A small helical binder for a cytidine deaminase

A single lysine stood out at the target site studied here. It sat on a strand, among neighbours that were mostly leucine, valine and isoleucine, with loops nearby that offered serine, asparagine and a few aromatic rings. The protein was a cytidine deaminase from the Patescibacteria group. The binder was a 68-residue chain folded into two helices joined by a loop. Everything below, structures and outcomes alike, was computed and not measured, so whether any of these designs truly binds is unknown.

Target sequence: MGQERLLKLLSAAVDVRQNAYAPYSNYKVGAAILTEKGKIYTGANNEFATYSETGHAEGNAIAKAISEGEAQDKRTFIKAIAVVHEGAAASGPCGRCRQCIAEHADNALIVVATPKSEITMVTSLVSLFPYAFTPRDLGIK

Starting binder sequence: DLLDEFFIGFMRRLRRIERRYRREIRRFRREGSPRLSPEERRRYERRAERRYRREKRSMVREFQDFLQ

Predicted starting complex, target first:
Amino acid sequence: MGQERLLKLLSAAVDVRQNAYAPYSNYKVGAAILTEKGKIYTGANNEFATYSETGHAEGNAIAKAISEGEAQDKRTFIKAIAVVHEGAAASGPCGRCRQCIAEHADNALIVVATPKSEITMVTSLVSLFPYAFTPRDLGIK
Amino acid sequence: DLLDEFFIGFMRRLRRIERRYRREIRRFRREGSPRLSPEERRRYERRAERRYRREKRSMVREFQDFLQ
Repeated sequence: MGQERLLKLLSAAVDVRQNAYAPYSNYKVGAAILTEKGKIYTGANNEFATYSETGHAEGNAIAKAISEGEAQDKRTFIKAIAVVHEGAAASGPCGRCRQCIAEHADNALIVVATPKSEITMVTSLVSLFPYAFTPRDLGIK
Repeated sequence: DLLDEFFIGFMRRLRRIERRYRREIRRFRREGSPRLSPEERRRYERRAERRYRREKRSMVREFQDFLQ
């Protein structure tokens, strides 16, 4: 049951990576989030000629979930996230993406894998970003 | 529910590994540091970091086992 859901999450991130728009770097990233309610949302990175506007796969997946209403009942709806990219060394979400995940997660499982589904990192949001500033720090639940 | 059980246990273990690492580094810096040379300090920190990385790799294997 649960292992099947995690396999689907990983597979979704692998599949969506193929849709990345990365003509400038040729570096394709796919991400999939699993919500507390069991839904899966995906995103791929999208580059612009102006690099500062490049969308990250993780953020795009979160934006998709929000557009589908996932934040309406509970701000912290993210249970797990899979990130897929070609990397010789394991690397988790960048600092900005960690902050975006922290906005919507109490503590999320983070899985990083290659496009061939080889897992390179399994960690948690709190382990990667122990001092995240969140709405809870402002008194917002 | 099986995902919830795995999740709770796995995340608890991750927290334990992180807390141990932080305590080791903090102890070195607060309670024992006046007695250590900068070189001894770096050596101690490198040992703690190597153990931490080994434990994290073990967590990857545990996750892979869960998926099999």

Each variant carried one or more mutations and was compared with the running best, which at first was the starting design. The model could not place that design on the target with any confidence, so its early contacts could not be read.

The first variant combined three mutations: aspartate 4 to asparagine and leucine 14 to serine, both in the binder's first helix, and leucine 67 to asparagine in the second. What the old side chains touched was unclear. The variant passed checks with its predicted affinity flagged as down, and the running best stayed as it was. The new side chains had no reliable placement either. Trading two greasy leucines for polar groups may have cost something, but the three changes were not separated.

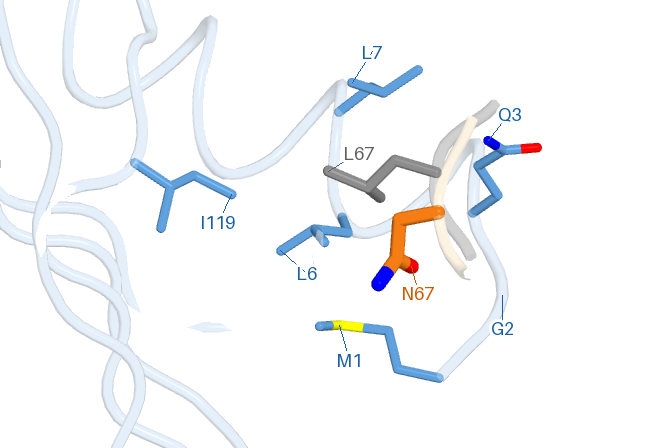
Close-up of leucine 67 to asparagine, with the old side chain gray, the new one orange and target residues Met1, Gly2, Gln3, Leu6, Leu7 and Ile119 blue. Throughout, dashed lines are the polar contacts of just the one model drawn; the text counts only contacts that most of the models share.

The next variant changed two residues of the first helix, leucine 2 to asparagine and phenylalanine 7 to tryptophan. Their original contacts were again unreadable. In terms of predicted binding, the pair was neither a gain nor a loss relative to the running best, and it was not carried forward. With no dependable pose before or after, the contacts could not explain the result.

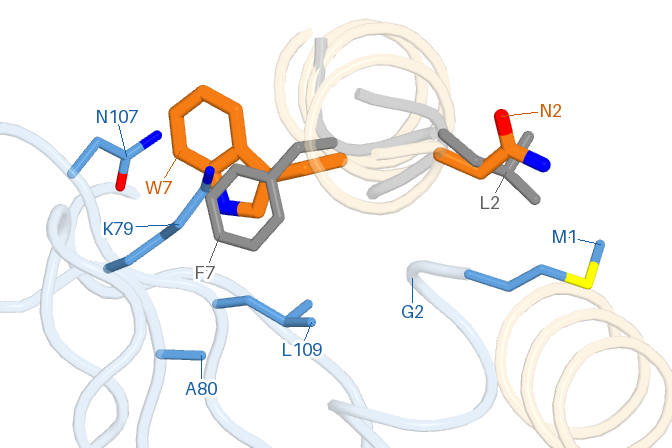
Close-up of phenylalanine 7 to tryptophan and leucine 2 to asparagine, with target residues Met1, Gly2, Lys79, Ala80, Asn107 and Leu109.

Positions 14 and 67 then changed together once more, this time leucine 14 to alanine and leucine 67 to phenylalanine. The starting contacts were still uncertain. The variant was annotated as probably a worse binder, by prediction, and was set aside. No trustworthy contacts appeared. Alanine is much smaller than leucine, so lost bulk at position 14 is one possible reason, though the larger ring at 67 could equally have been at fault.

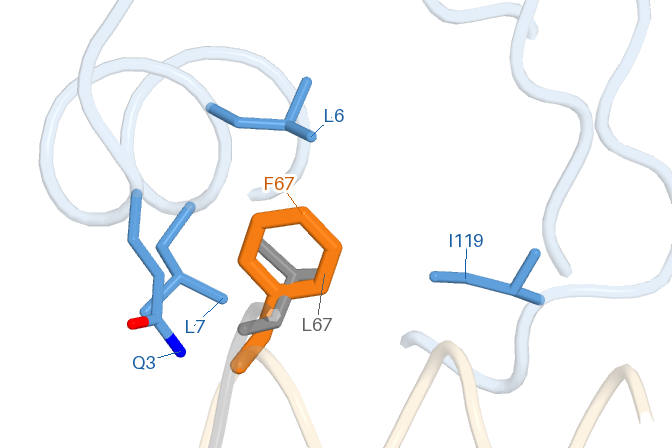
Close-up of leucine 67 to phenylalanine, with target residues Gln3, Leu6, Leu7 and Ile119.

A single mutation followed in the second helix, phenylalanine 63 to leucine. The old ring had no clear placement. In silico, this mutation should raise affinity for the target, and by a large margin, so it became the new running best. The model now gave a readable pose, with binder Leu63 resting against target Leu6 and Ile119. A more compact greasy side chain may simply have fitted these neighbours better than the ring.

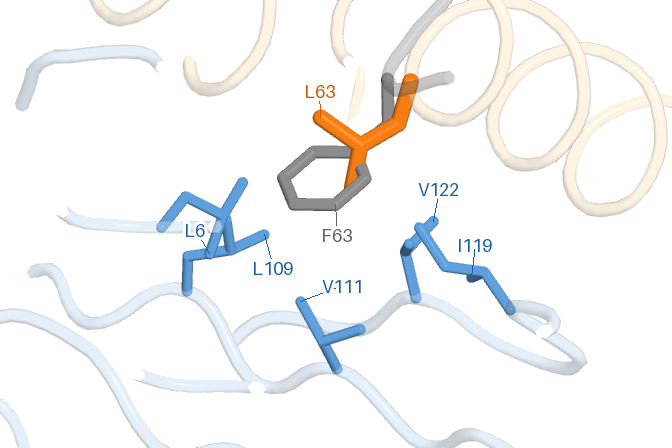
Close-up of phenylalanine 63 to leucine, with target residues Leu6, Leu109, Val111, Ile119 and Val122.

With contacts now visible, the next variant changed lysine 56 to methionine, also in the second helix. The side chain of Lys56 had hydrogen-bonded to the backbone of target Val122 and lain against Val122 and Thr123. The variant passed checks with its predicted affinity flagged as flat, and the mutation was not kept. Met56 still touched Val122, but the hydrogen bond was gone, as was a contact between binder Phe10 and Val122. That hydrogen bond may have been worth little overall.

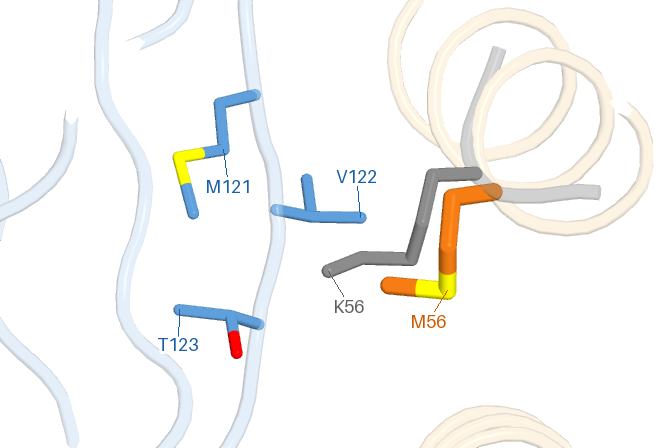
Close-up of lysine 56 to methionine, with target residues Met121, Val122 and Thr123.

Three mutations came next: arginine 19 to tyrosine and isoleucine 25 to methionine in the first helix, and tyrosine 52 to phenylalanine in the second. Arg19 had only grazed target Val126, Tyr52 had only grazed Ser127, and Ile25 had no steady contact. In terms of predicted binding, the trio was an improvement over the running best, and all three were carried forward. Tyr19 now lay firmly against Val126, while the other two positions were much as before. The broad ring of tyrosine may suit a nonpolar valine better than a charged arginine does, but the variant did not isolate it.

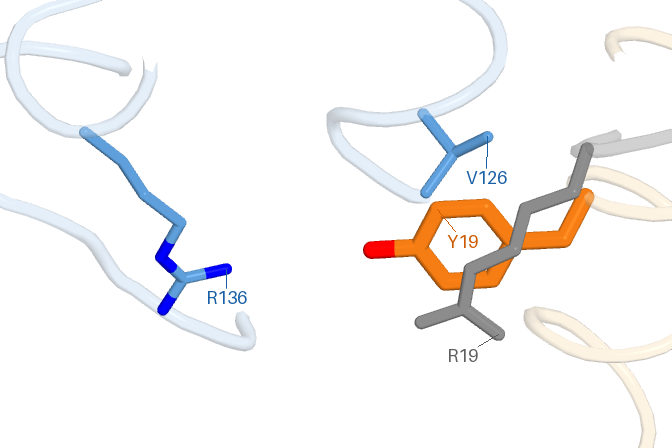
Close-up of arginine 19 to tyrosine, with target residues Val126 and Arg136.

The next variant changed arginine 15 to glycine, in the first helix. Arg15 had hydrogen-bonded to target Asn107 and lain against Asn107 and Val126. The mutation was annotated as probably a worse binder, by prediction, and the running best stood. Gly15 made no steady contact, and two neighbours lost theirs: Met11 with Asn107, and Tyr19 with Val126. Glycine has no side chain with which to replace the lost hydrogen bond, which is the likely reason.

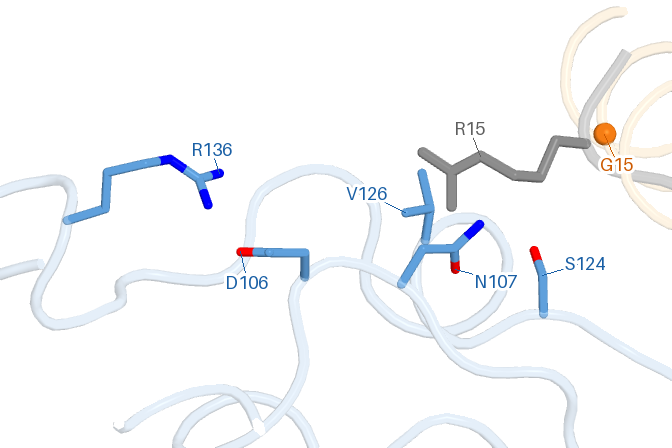
Close-up of arginine 15 to glycine, with target residues Asp106, Asn107, Ser124, Val126 and Arg136.

Then came phenylalanine 7 to leucine and glutamate 18 to serine in the first helix, with glutamine 64 to glutamate in the second. Phe7 had rested on target Lys79 and Leu109. Glu18 had hydrogen-bonded to Thr123, Ser124 and Ser127 and also touched Val126. The Gln64 side chain had hydrogen-bonded to the backbone of Ile119. In silico, this combination should lower affinity for the target, and it was dropped. Leu7 kept both contacts, Ser18 kept only Ser127, and Glu64 merely brushed Ile119. Serine is shorter than glutamate and uncharged, which may have mattered most, but the mutations were not tested apart.

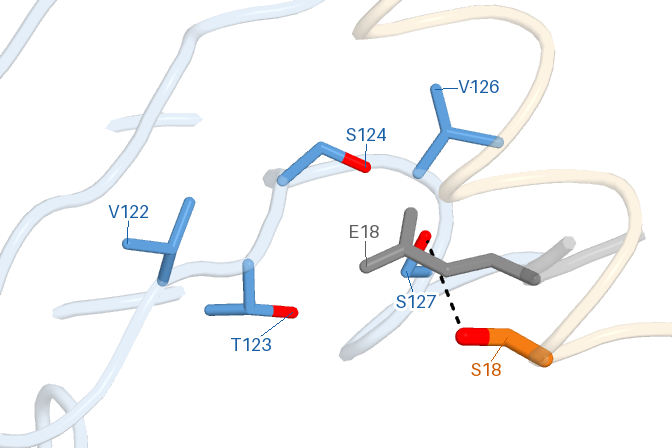
Close-up of glutamate 18 to serine, with target residues Val122, Thr123, Ser124, Val126 and Ser127.

Position 18 was next changed alone, glutamate 18 to arginine. The old side chain had the same hydrogen bonds to Thr123, Ser124 and Ser127. The variant passed checks with its predicted affinity flagged as sharply down, and the running best was unchanged. The model no longer placed the binder with confidence. Arginine reverses the charge of glutamate, so it probably could not take over that role.

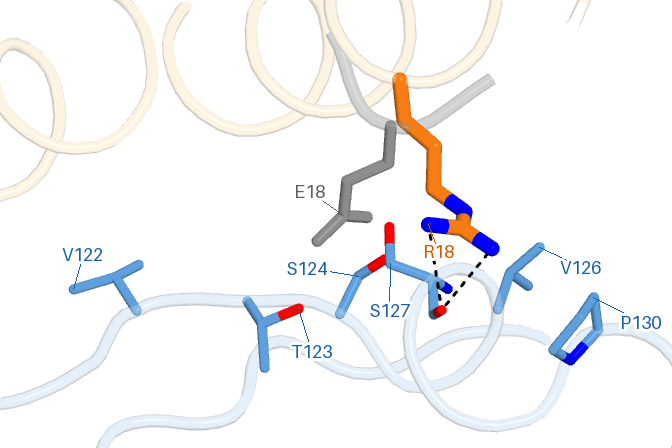
Close-up of glutamate 18 to arginine, with target residues Val122, Thr123, Ser124, Val126, Ser127 and Pro130.

Two mutations in the second helix followed, lysine 56 to leucine and phenylalanine 66 to tyrosine. Lys56 had its hydrogen bond to the backbone of Val122. Phe66 had lain against target Gly2, Gln3 and Leu6, with its own backbone hydrogen-bonded to Gln3. In terms of predicted binding, the pair was neither a gain nor a loss relative to the running best, and it was not kept. Leu56 only skimmed Val122. Tyr66 kept Gln3 and added a side-chain hydrogen bond to the backbone of Gln3, but lost Gly2 and Leu6. The extra bond may count for little here.

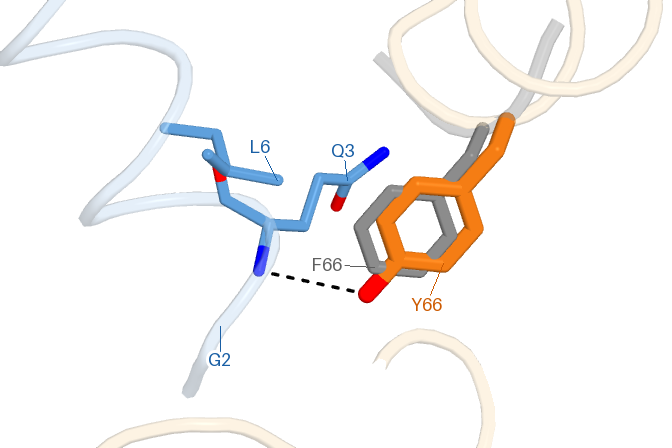
Close-up of phenylalanine 66 to tyrosine, with target residues Gly2, Gln3 and Leu6.

Phenylalanine 66 to tyrosine returned, now beside arginine 22 to isoleucine in the first helix. Arg22 had lain against target Pro130, and Phe66 had its earlier contacts. The variant was annotated as probably a neutral change, by prediction, and was left behind. Ile22 reached Val126, Pro130 and Phe133, while Tyr66 behaved as before. Why the added greasy contact brought no gain was not clear from the contacts.

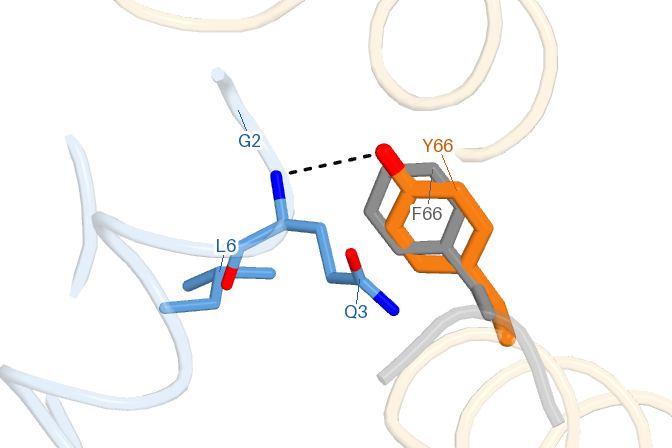
Close-up of phenylalanine 66 to tyrosine, with target residues Gly2, Gln3 and Leu6.

The next variant joined leucine 2 to alanine, near the start of the first helix, with lysine 56 to leucine in the second. Leu2 had touched target Arg5, and Lys56 had its usual hydrogen bond. In silico, the pair should lower affinity for the target, and neither mutation was kept. Ala2 made no steady contact, and Leu56 again only skimmed Val122. Leu56 had already appeared in a level variant, which pointed toward position 2 without proving it.

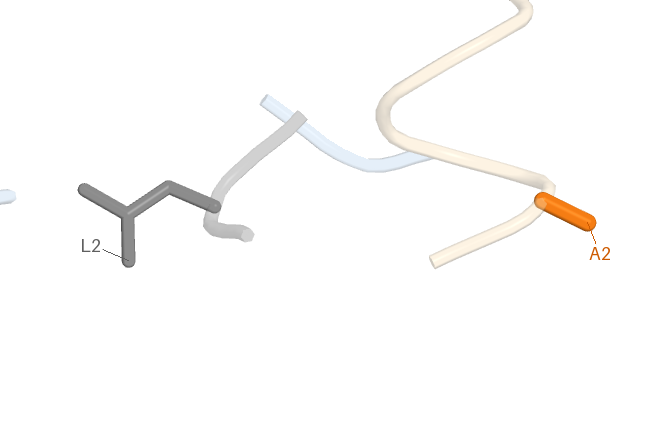
Close-up of leucine 2 to alanine, with the old binder laid onto the new pose and no target residue close enough to be drawn.

Three mutations followed: glutamate 18 to arginine and arginine 22 to leucine in the first helix, and leucine 63 to methionine in the second. Glu18 had its hydrogen bonds to Thr123, Ser124 and Ser127, Arg22 lay against Pro130, and Leu63 lay against Val111 and Ile119. The variant passed checks with its predicted affinity flagged as sharply down, so nothing was carried forward. Confidence in the pose was lost. The charge reversal at 18 had been enough for a similar drop by itself, so the other two mutations could not be judged.

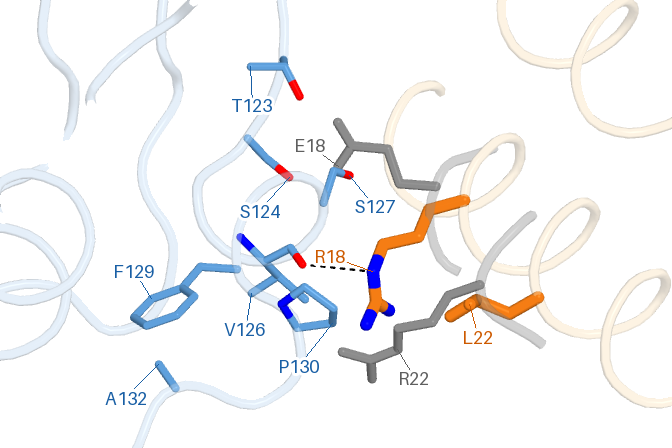
Close-up of glutamate 18 to arginine and arginine 22 to leucine, with target residues Thr123, Ser124, Val126, Ser127, Phe129, Pro130 and Ala132.

Two greasy positions of the first helix then changed together, phenylalanine 10 to valine and leucine 14 to phenylalanine. Phe10 had rested on target Leu109, and Leu14 on Thr123 and Ser124. In terms of predicted binding, the pair was a long step backward from the running best, which stayed in place. No reliable pose remained. One side chain shrank and the other grew, so a mismatch in size is a fair guess, with the blame unassigned.

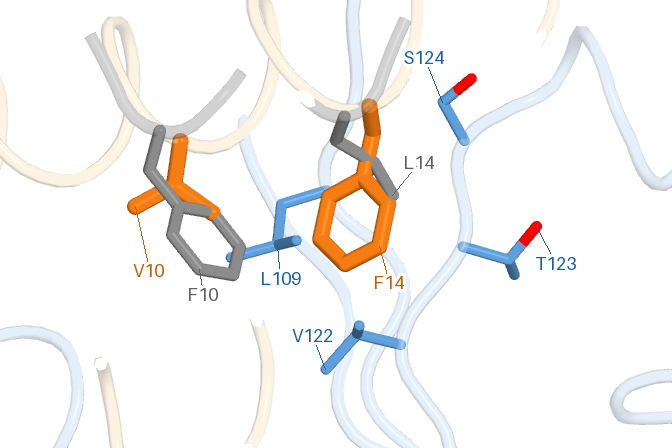
Close-up of leucine 14 to phenylalanine and phenylalanine 10 to valine, with the variant laid onto the earlier design's pose and target residues Leu109, Val122, Thr123 and Ser124.

The next variant paired leucine 2 to glutamate with phenylalanine 7 to leucine, both in the first helix. Leu2 had touched Arg5, and Phe7 had rested on Lys79 and Leu109. The variant was annotated as probably a better binder, by prediction, and both mutations entered the running best. Glu2 only grazed Met1 and Gly2, Leu7 kept both of its contacts, and the backbone hydrogen bond from Phe66 to Gln3 disappeared. These contacts did not explain the gain, and neither mutation was isolated.

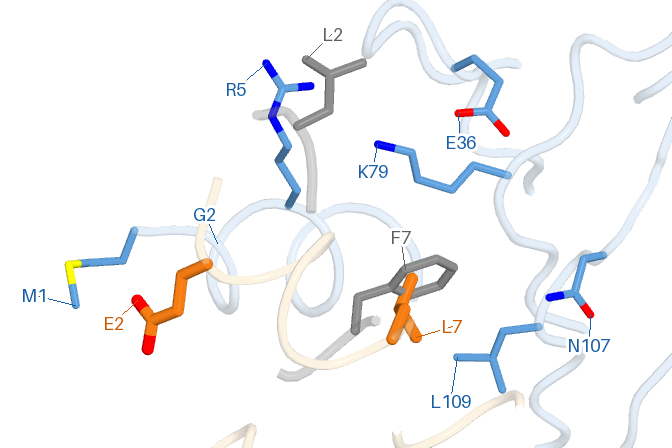
Close-up of phenylalanine 7 to leucine and leucine 2 to glutamate, with target residues Met1, Gly2, Arg5, Glu36, Lys79, Asn107 and Leu109.

Another variant combined serine 33 to proline, in the loop between the helices, with phenylalanine 66 to tyrosine. Ser33 had no steady contact, and Phe66 lay against Gly2 and Gln3. In silico, the pair should not alter affinity for the target, and it was not adopted. Pro33 also made no steady contact. Tyr66 touched Gly2, Gln3 and Leu6 and hydrogen-bonded through its side chain to the backbone of Gln3, yet, as before, that bond seemed to add little.

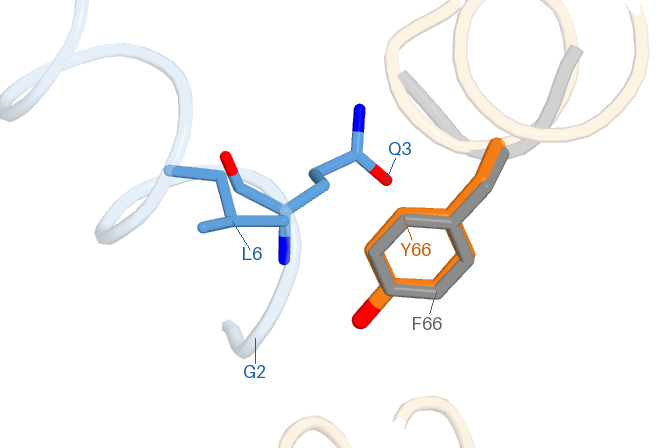
Close-up of phenylalanine 66 to tyrosine, with target residues Gly2, Gln3 and Leu6.

That left the variant with Glu2 and Leu7 as the overall best. It also carried Leu63, Tyr19, Met25 and Phe52, and it was predicted to be a far better binder than the starting design.

Final binder sequence: DELDEFLIGFMRRLRRIEYRYRREMRRFRREGSPRLSPEERRRYERRAERRFRREKRSMVRELQDFLQ

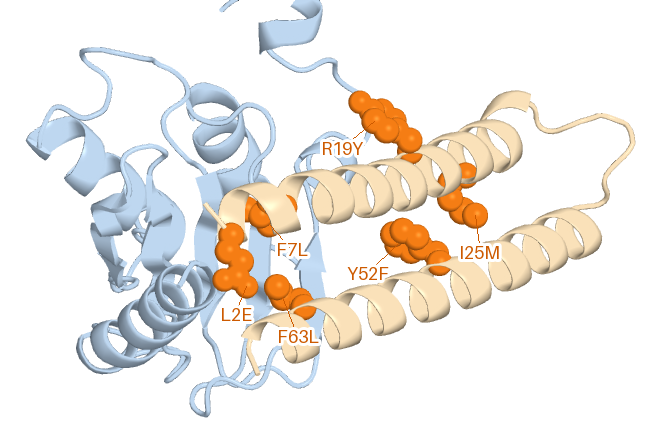
The whole final complex, with the target pale blue, the binder pale orange and the side chains that differ from the start shown as orange spheres.

Taken together, the predictions favored a first helix that set one acidic side chain against the target's Thr123, Ser124 and Ser127. Glutamate 18 filled that role, and arginine there was the clearest thing to avoid. Serine also looked poor, though it was tried only in company. Position 15 favored a long side chain able to hydrogen-bond to Asn107, and glycine was a poor substitute.

Greasy side chains appeared to suit the ground between these polar contacts. In the final model, Leu7, Phe10 and Met11 met Leu109, and Leu14 met Val122, Thr123 and Ser124. Every replacement tried at 14, whether smaller, polar or larger, came in a losing variant, but always alongside other changes. Tyr19 against Val126 looked helpful, with the same caution. Asp4 formed a salt bridge with the target's distinctive Lys79, which made an acid there sensible, though its value was never isolated.

On the second helix, leucine at 63 was strongly favored over phenylalanine, facing Val111 and Ile119. Val60 and Leu67 added greasy contact with the strands and the target's first helix. Position 66 accepted phenylalanine or tyrosine about equally, and position 56 tolerated the loss of its lysine. Position 2 remained open: alanine arrived in a worse variant and glutamate in a better one, neither of them alone.